# Nanobody substitutions against a DUF2187 domain-containing protein

The target is a DUF2187 domain-containing protein.

Target sequence: MKGWEINYNNNKVTVENRWFGERLYVNGELQDELIGVASRARLWGKLSTGEEIKVTLGGIFKIHCRIFIDQKLVSSD

Starting nanobody, numbered sequentially rather than by an antibody scheme: QVQLAETGGGLVQPGGARTLSCAASESISRFRFLGWYRQAPGKPRELVAEIQKSGVINYGDSLKGRFTISRDNAANTVNLQMNNLAPEDTALYYCNAWGREGNEKLNYWGQGTQVTVSS

Co-folded model of the target and the binder:
């Protein structure tokens, strides 16, 4: 399992890449989940103030995670 | 296309109570989050209360004990009971429905209903 975590505007945003799926948490609460195996994934969520979170996961040899808040890239690995 | 319609706003005396209701044009069972936000003039929008599909409820800071969220899946409504209202609760209250369908986000906002607590 691989994970990414950022703090943004007093929100803890956590992304997990599990063997059988992907999860997005905000402040410990599950926002979105995909089950199964895919080369690319999109997860959607929101901050406590209502701003949209988009997460993209993808890659061939190493999974890369990008986190967007209100369409602005705020984290890239 | 989902429409959300808020009702129940208006002028309230301090210490009073109000129930806000949000009616959805489609089944609310399809959404992961249903909730209420509010925005007072010159302040950022803030979470008041939300209820997850699982039944987990989150309240905004300092709102626990005065406000109660509930949902009625058969009526397609999300309700906010507000008690012991104070002038600081004066705001435009918005209903929000959030979720996922396939790879697409679902994010709908109502137009808002004004609650004004006299000072």
């Amino acid at each position: 399992m691989k994970g990414w975590e950022i703090n943004y505007n007093n929100n803890k945003v956590t992304v997990e890449n599990r063997w059988f799926g992907e999860r997005l948490y905000v402040n410990g609460e599950l926002q979105d989940e995909l089950i199964g195996v895919a080369s690319r994934a999109r997860l959607w969520g929101k901050l406590s103030t209502g701003e949209e979170i988009k997460v993209t996961l993808g890659g061939i040899f190493k999974i890369h995670c990008r986190i967007f808040i209100d369409q602005k890239l705020v984290s890239s690995d | 296309q989902v429409q959300l319609a808020e009702t129940g706003g208006g002028l309230v005396q301090p210490g009073g109570a109000r129930t806000l209701s949000c009616a959805a044009s489609e089944s609310i069972s399809r959404f992961r989050f249903l909730g209420w936000y509010r925005q007072a003039p010159g302040k950022p929008r803030e979470l008041v209360a939300e209820i997850q599909k699982s039944g987990v409820i989150n309240y905004g800071d300092s709102l626990k004990g005065r406000f109660t969220i509930s949902r009625d899946n058969a009526a397609n409504t999300v309700n906010l009971q507000m008690n012991n209202l104070a002038p600081e609760d004066t705001a435009l209250y918005y209903c929000n429905a959030w979720g996922r369908e396939g790879n697409e986000k679902l994010n709908y906002w109502g137009q808002g209903t004004q609650v004004t607590v006299s000072s």

Every structure and binding outcome here comes from computation, not from experiment.

## Mutant 1

The starting nanobody, our first baseline, receives p.Arg32Tyr + p.Asn96Val. Its CDR1 Arg32 hydrogen-bonds to the target's Gln31 backbone and forms a salt bridge with target Asp32, while CDR3 Asn96 grazes target Lys46.

The pair is predicted to weaken binding, and the baseline stays. No reliable pose emerges. Losing the arginine's charge may contribute, but the two effects cannot be separated.

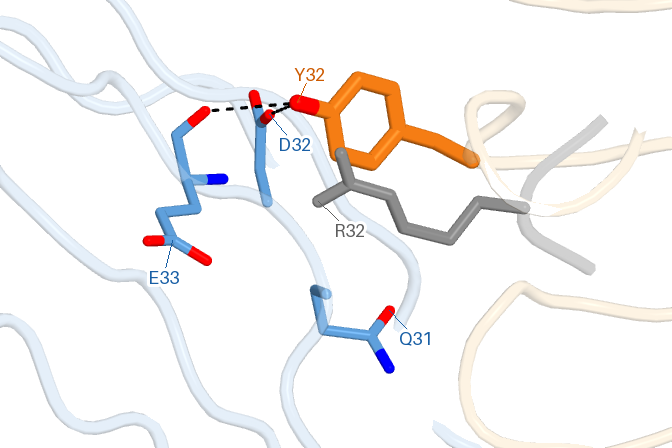
Binder p.Arg32Tyr near target Gln31, Asp32 and Glu33, with the old side chain gray, the new one orange and target residues blue. These views use one predicted model apiece and draw its polar contacts as dashes; the text counts only contacts that most of the models share.

## Mutant 2

In p.Phe33Asn + p.Arg100Met, CDR1 loses a ring packed against target Gln31 and Lys46. CDR3 loses an arginine that pairs with target Asp32, rests on target Leu34 and hydrogen-bonds to the target's Arg42 backbone.

The combination is predicted to be beneficial and becomes the baseline. Asn33 only brushes target Lys46, and Met100 packs against target Asp32 and Trp44. Binder Tyr37 and Leu47 gain contacts with target Gly50 and Thr49, respectively, while binder Arg32 and Glu50 lose their salt bridges. This resettling may help, but neither substitution can be credited alone.

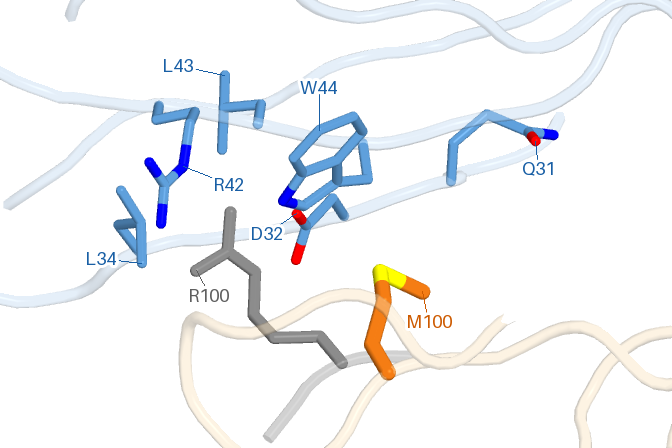
Binder p.Arg100Met near target Asp32, Leu34, Arg42 and Trp44.

## Mutant 3

Next comes p.Arg32Leu + p.Asn33Glu + p.Gln52Ile + p.Asn103Leu. Binder Arg32 hydrogen-bonds to target Gln31. The other three lie lightly against the target: Asn33 at Lys46, Gln52 at Glu29, and Asn103 at Leu34, Arg42 and Trp44.

Binding is predicted to weaken greatly, and the model cannot place the nanobody with confidence. Leucine's inability to make the arginine's hydrogen bonds is one possible cause.

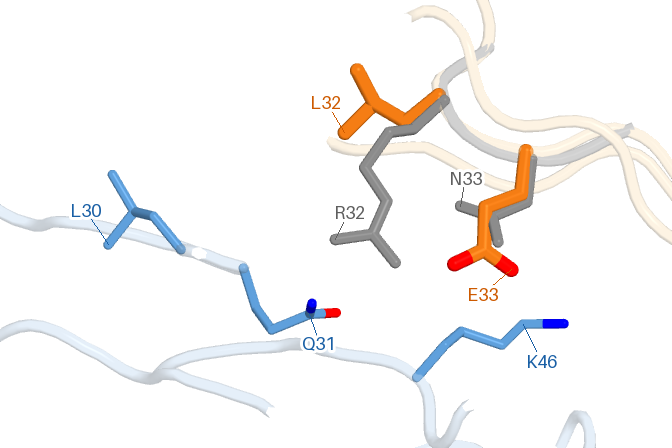
Binder p.Asn33Glu and p.Arg32Leu, overlaid on the baseline pose near target Leu30, Gln31 and Lys46.

## Mutant 4

This mutant carries p.Asn58Ser + p.Trp98Phe + p.Met100Arg + p.Asn107Asp. Binder Trp98 covers target Trp44, Gly45, Lys46 and Glu52, hydrogen-bonding to the last, and Met100 lies on target Asp32 and Trp44. Binder Asn58 and Asn107 skim target Ser48 and Glu52, respectively.

The set is predicted to be strongly beneficial, and all four substitutions enter the baseline. Phe98 covers the same patch with a smaller ring, and Ser58 packs on target Ser48. Arg100 recovers its salt bridge to target Asp32 and its bond to the target's Arg42 backbone. These gains plausibly outweigh any repulsion between Asp107 and target Glu52.

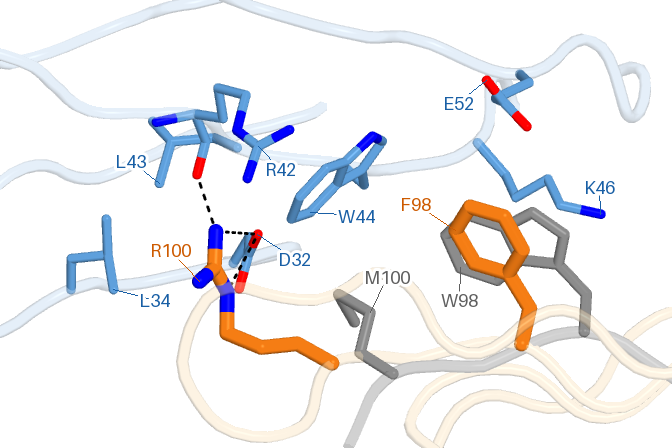
Binder p.Trp98Phe and p.Met100Arg near target Asp32, Arg42, Trp44, Lys46 and Glu52.

## Mutant 5

The substitutions are p.Arg32Pro + p.Gln52Lys + p.Phe98Leu + p.Asn103Thr. Binder Arg32 and Gln52 hydrogen-bond to target Gln31, Phe98 covers the target's Trp44 patch, and Asn103 bonds through its backbone to target Arg42.

Together they are predicted to be severely deleterious, leaving no dependable pose. Proline lacks the arginine's donors and leucine the flat aromatic face, so either could contribute.

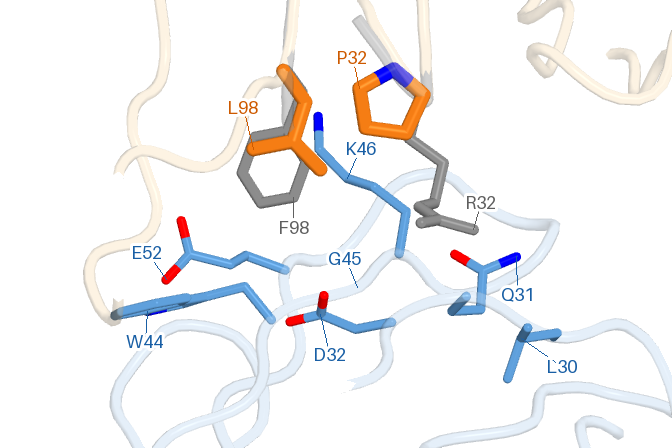
Binder p.Phe98Leu and p.Arg32Pro, superimposed on the baseline pose near target Gln31, Asp32, Trp44 and Lys46.

## Mutant 6

Alone, p.Phe98Trp enlarges the CDR3 ring lying across target Trp44, Gly45, Lys46 and Glu52.

This reversion is predicted to weaken binding sharply. Trp98 packs on target Gln31, Gly45 and Lys46, leaving target Trp44 and Glu52. The framework also rearranges: binder Tyr37 loses its hydrogen bond to target Lys46, and binder Arg45 bonds to the target's Thr49 backbone. Tryptophan covered the patch in earlier designs, but phenylalanine apparently fits this baseline much better.

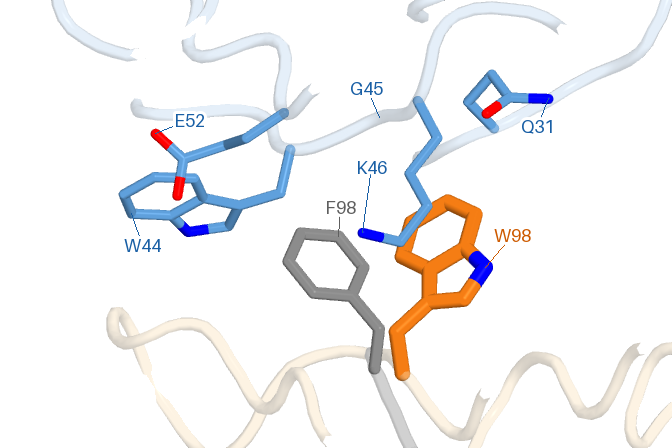
Binder p.Phe98Trp near target Gln31, Trp44, Gly45, Lys46 and Glu52.

## Mutant 7

Consider p.Asn33Ser + p.Asn96Asp + p.Arg100Tyr + p.Lys105Arg. Binder Asn33 grazes target Gln31 and Lys46, and Asn96 hydrogen-bonds to that lysine. Binder Arg100 and Lys105 form salt bridges with target Asp32 and Glu52, respectively.

The mutant is predicted to be highly deleterious, and its placement is uncertain. Removing one positive charge and adding a negative one may suit these acidic target residues poorly.

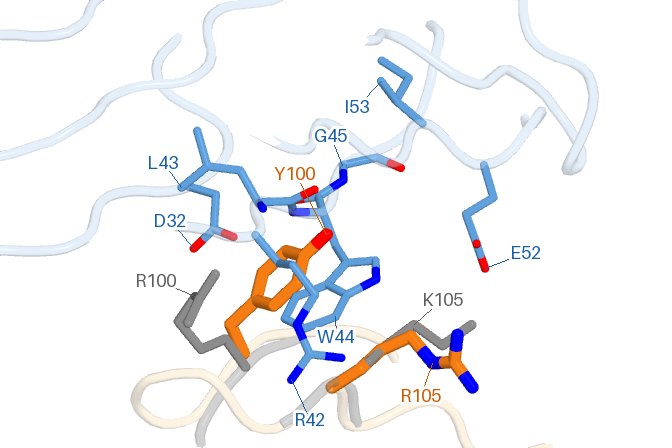
Binder p.Arg100Tyr and p.Lys105Arg, laid over the baseline pose near target Asp32, Arg42, Trp44 and Glu52.

## Mutant 8

With p.Arg32Asn, a short amide replaces the CDR1 arginine that packs on target Gln31 and Asp32 and bonds to the target's Gln31 backbone.

Binding is predicted to weaken substantially. Asn32 scarcely reaches either residue, and binder Asn103 loses its backbone bond to target Arg42. Polarity alone seems insufficient without arginine's reach and charge.

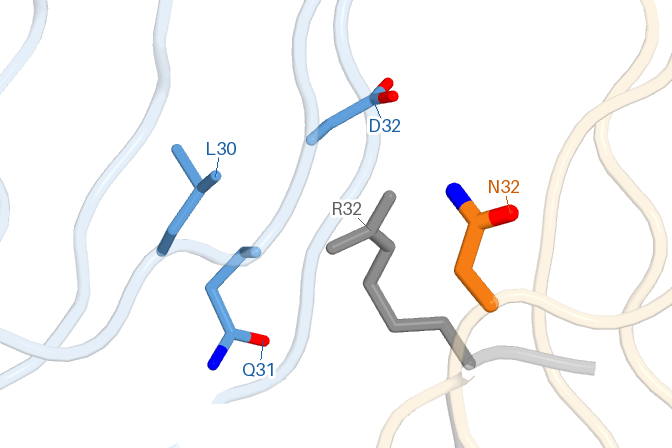
Binder p.Arg32Asn near target Leu30, Gln31 and Asp32.

## Mutant 9

The substitution p.Ile57Leu alters a CDR2 residue with no persistent target contact.

It is predicted to be neutral, so the baseline keeps isoleucine. Leu57 also stays clear of the target, which probably explains why exchanging these similar side chains matters little.

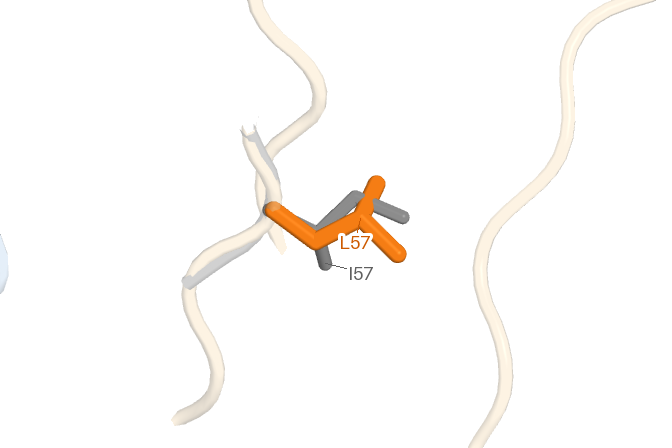
Binder p.Ile57Leu, with no target residue close enough to draw.

## Mutant 10

In CDR2, p.Glu50Asp shortens an acidic side chain that now only grazes target Lys46.

The change is predicted to strengthen binding and joins the baseline. Asp50 makes no lasting target contact, so the contacts do not explain the gain. The shorter chain might leave its neighbors more room around target Lys46.

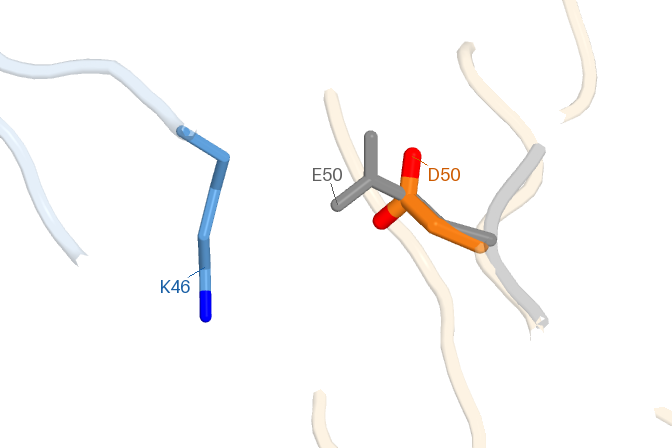
Binder p.Glu50Asp near target Lys46.

## Mutant 11

Here p.Asn103Tyr puts a ring on a CDR3 residue whose backbone hydrogen-bonds to target Arg42.

The substitution is predicted to be strongly deleterious. Yet Tyr103 keeps that bond, adds a backbone bond to target Trp44 and packs on target Leu34. The contacts leave the loss unexplained, showing that additional contacts need not improve a design.

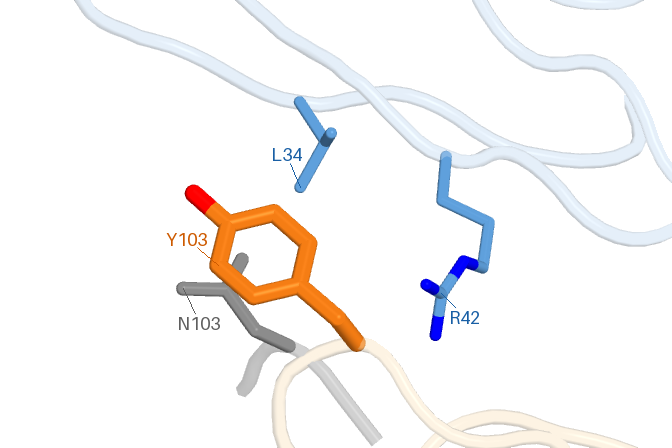
Binder p.Asn103Tyr near target Leu34 and Arg42.

## Mutant 12

This mutant combines p.Asn33Asp + p.Gln52Gly + p.Asn96Trp + p.Glu104Leu. Binder Asn96 hydrogen-bonds to target Lys46. The others touch the target only lightly: Asn33 at Gln31 and Lys46, Gln52 at Leu30 and Gln31, and Glu104 at Arg42 and Trp44.

The combination is predicted to weaken binding drastically, with no trustworthy pose. Tryptophan may crowd the site where the small amide meets the lysine, though its effect is not isolated.

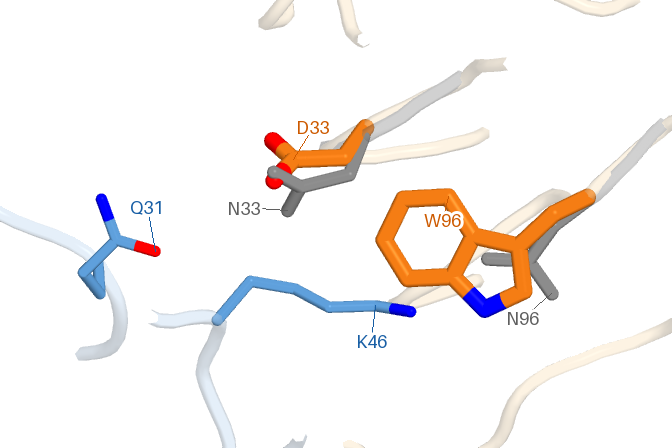
Binder p.Asn33Asp and p.Asn96Trp, overlaid on the baseline pose near target Gln31 and Lys46.

## Mutant 13

Now take p.Ser58Lys + p.Asn96His + p.Phe98Tyr + p.Gly102Pro. Binder Ser58 packs on target Ser48, Asn96 and Phe98 both meet target Lys46, and Gly102 brushes target Leu34.

These changes are predicted to be very deleterious, and the complex cannot be modelled reliably. Larger side chains around the lysine or a proline-stiffened CDR3 could be responsible.

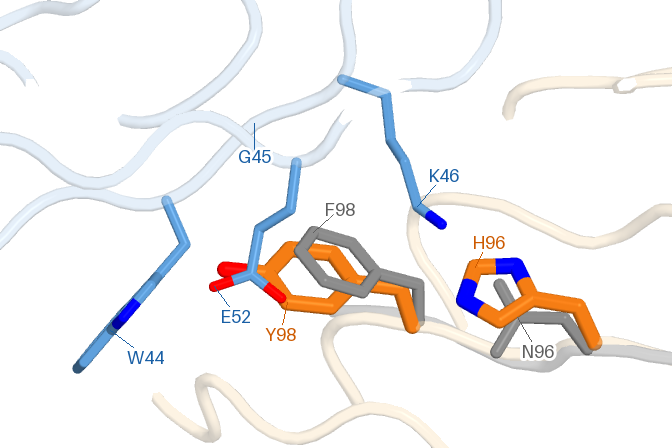
Binder p.Phe98Tyr and p.Asn96His, superimposed on the baseline pose near target Trp44, Gly45, Lys46 and Glu52.

## Mutant 14

The pair p.Ser58Asn + p.Lys105His replaces the serine against target Ser48 and the lysine that lies on target Trp44 and pairs with target Glu52.

Binding is predicted to weaken considerably. Asn58 packs on target Glu29 instead, and His105 keeps the packing but trades the salt bridge for a hydrogen bond. The framework rearranges much as in mutant 6. Histidine's largely neutral ring may suit the glutamate less well, although position 58 could also matter.

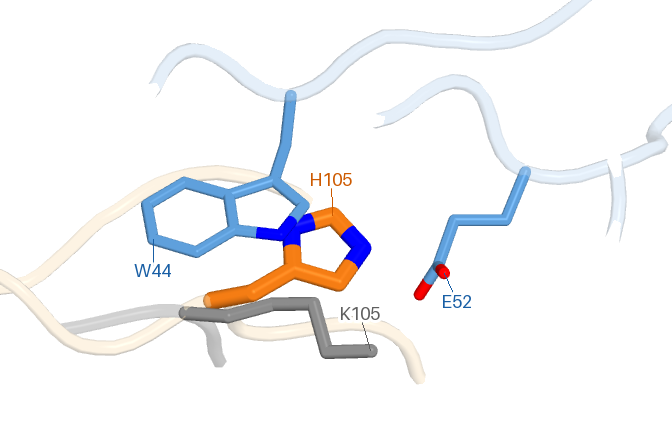
Binder p.Lys105His near target Trp44 and Glu52.

## Mutant 15

Applied alone, p.Arg32Tyr replaces an arginine that bonds to the target's Gln31 backbone and, in this baseline, forms a salt bridge with target Asp32.

It is predicted to be strongly deleterious. Tyr32 packs on and hydrogen-bonds to target Asp32 but loses the backbone bond, and binder Arg100 no longer packs on target Asp32 or Trp44. Like asparagine, tyrosine apparently cannot supply arginine's combination of charge and backbone bonding.

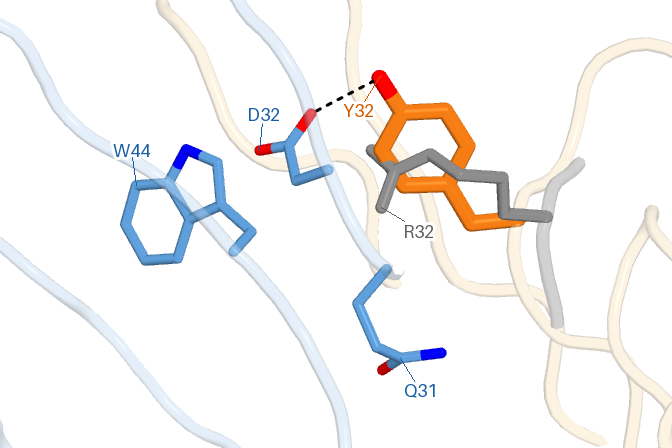
Binder p.Arg32Tyr near target Gln31, Asp32 and Trp44.

## Mutant 16

The substitutions are p.Arg30Gly + p.Asn33Phe + p.Val56Ala + p.Lys105Arg. Binder Arg30 has no regular target contact, Asn33 skims target Gln31 and Lys46, Val56 skims target Glu29, and Lys105 pairs with target Glu52.

The set is predicted to weaken binding greatly, and the pose shifts. Arg105 preserves the salt bridge and packing, while Gly30 and Ala56 gain nothing. Phe33 packs on target Gln31, Gly45 and Lys46. Its bulk might displace the nanobody, but the cause remains unresolved.

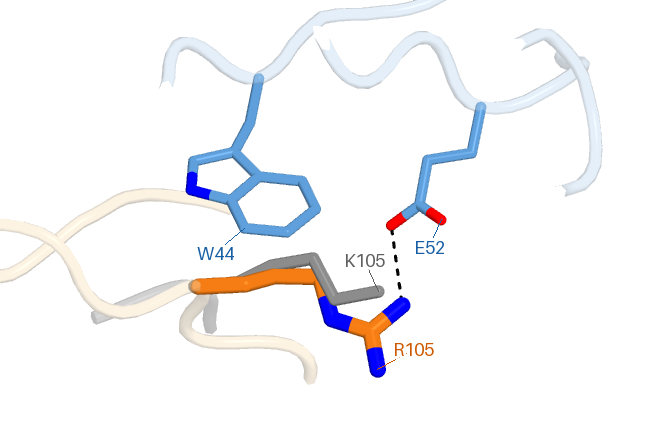
Binder p.Lys105Arg near target Trp44 and Glu52.

## Mutant 17

In p.Arg32Tyr + p.Lys105Ile, uncharged side chains replace the binder's salt-bridge partners for target Asp32 and Glu52.

The pair is predicted to be severely deleterious, and no convincing pose is found. Losing both charge pairs is a plausible reason, although mutant 15 shows that tyrosine alone is costly.

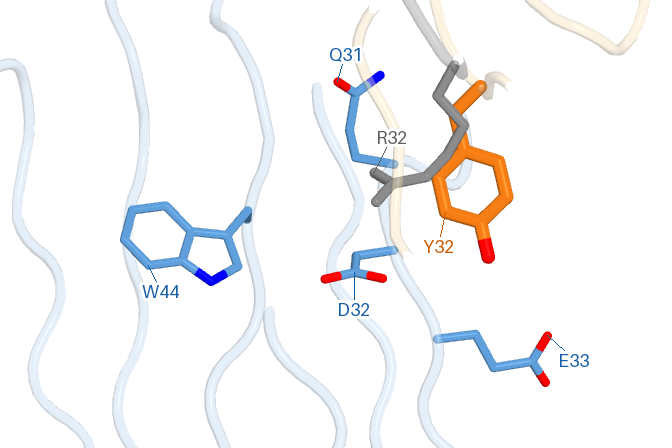
Binder p.Arg32Tyr near target Gln31, Asp32, Glu33 and Trp44.

## Mutant 18

This mutant carries p.Val56Tyr + p.Gly102Ala + p.Lys105Ser + p.Asp107Asn. Binder Val56 and Gly102 graze target Glu29 and Leu34, respectively. Binder Lys105 pairs with target Glu52, and Asp107 sits near that same negative charge.

Binding is predicted to weaken greatly. The pose moves, and binder Leu47 loses its packing on target Thr49 and Gly50. Tyr56 and Ala102 make only faint contact, while Ser105 hydrogen-bonds to target Glu52 and Asn107 to the target's Gly50 backbone. Relieving the like-charge contact may not compensate for the lost salt bridge.

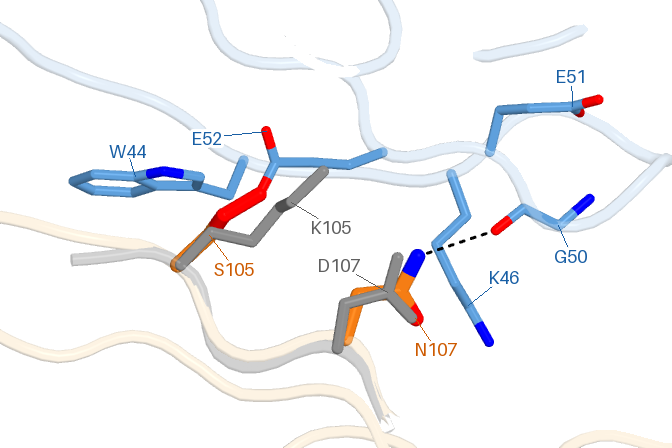
Binder p.Lys105Ser and p.Asp107Asn, with the baseline laid onto the new pose, near target Trp44, Lys46, Gly50 and Glu52.

## The best design and what the target favors

Mutant 10 is the best design overall. It carries p.Phe33Asn + p.Glu50Asp + p.Asn58Ser + p.Trp98Phe + p.Asn107Asp, has a confidently modelled interface and is predicted to bind much more strongly than the starting nanobody.

Final sequence: QVQLAETGGGLVQPGGARTLSCAASESISRFRNLGWYRQAPGKPRELVADIQKSGVISYGDSLKGRFTISRDNAANTVNLQMNNLAPEDTALYYCNAFGREGNEKLDYWGQGTQVTVSS

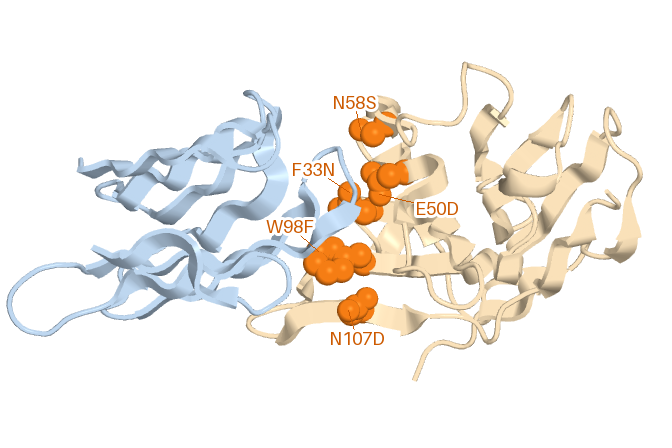
The final complex, with the target pale blue, the binder pale orange and side chains that differ from the start as orange spheres.

The predictions favor an aromatic ring flanked by long, positive side chains, set against the target's strands. Binder Phe98 covers target Trp44, Gly45, Lys46 and Glu52, while Arg32 reaches the target's Gln31 backbone and Asp32. Single substitutions support both choices. Binder Arg100 and Lys105 pair with target Asp32 and Glu52, respectively, though neither is tested alone and methionine is tolerated at 100 in an earlier baseline.

Around this core, the favored design has binder Tyr37 and Asn96 hydrogen-bonding to target Lys46, Leu47 packing on target Thr49 and Gly50, and a small Ser58 against target Ser48. Aspartate is preferred to glutamate at binder position 50, while position 57 accepts isoleucine or leucine.

In this setting, the predictions argue against replacing binder Arg32, enlarging Phe98 to tryptophan or putting tyrosine at 103. Less directly, they discourage removing the positive charge at 105 or adding bulk at 33 and 96, beside the target's Lys46.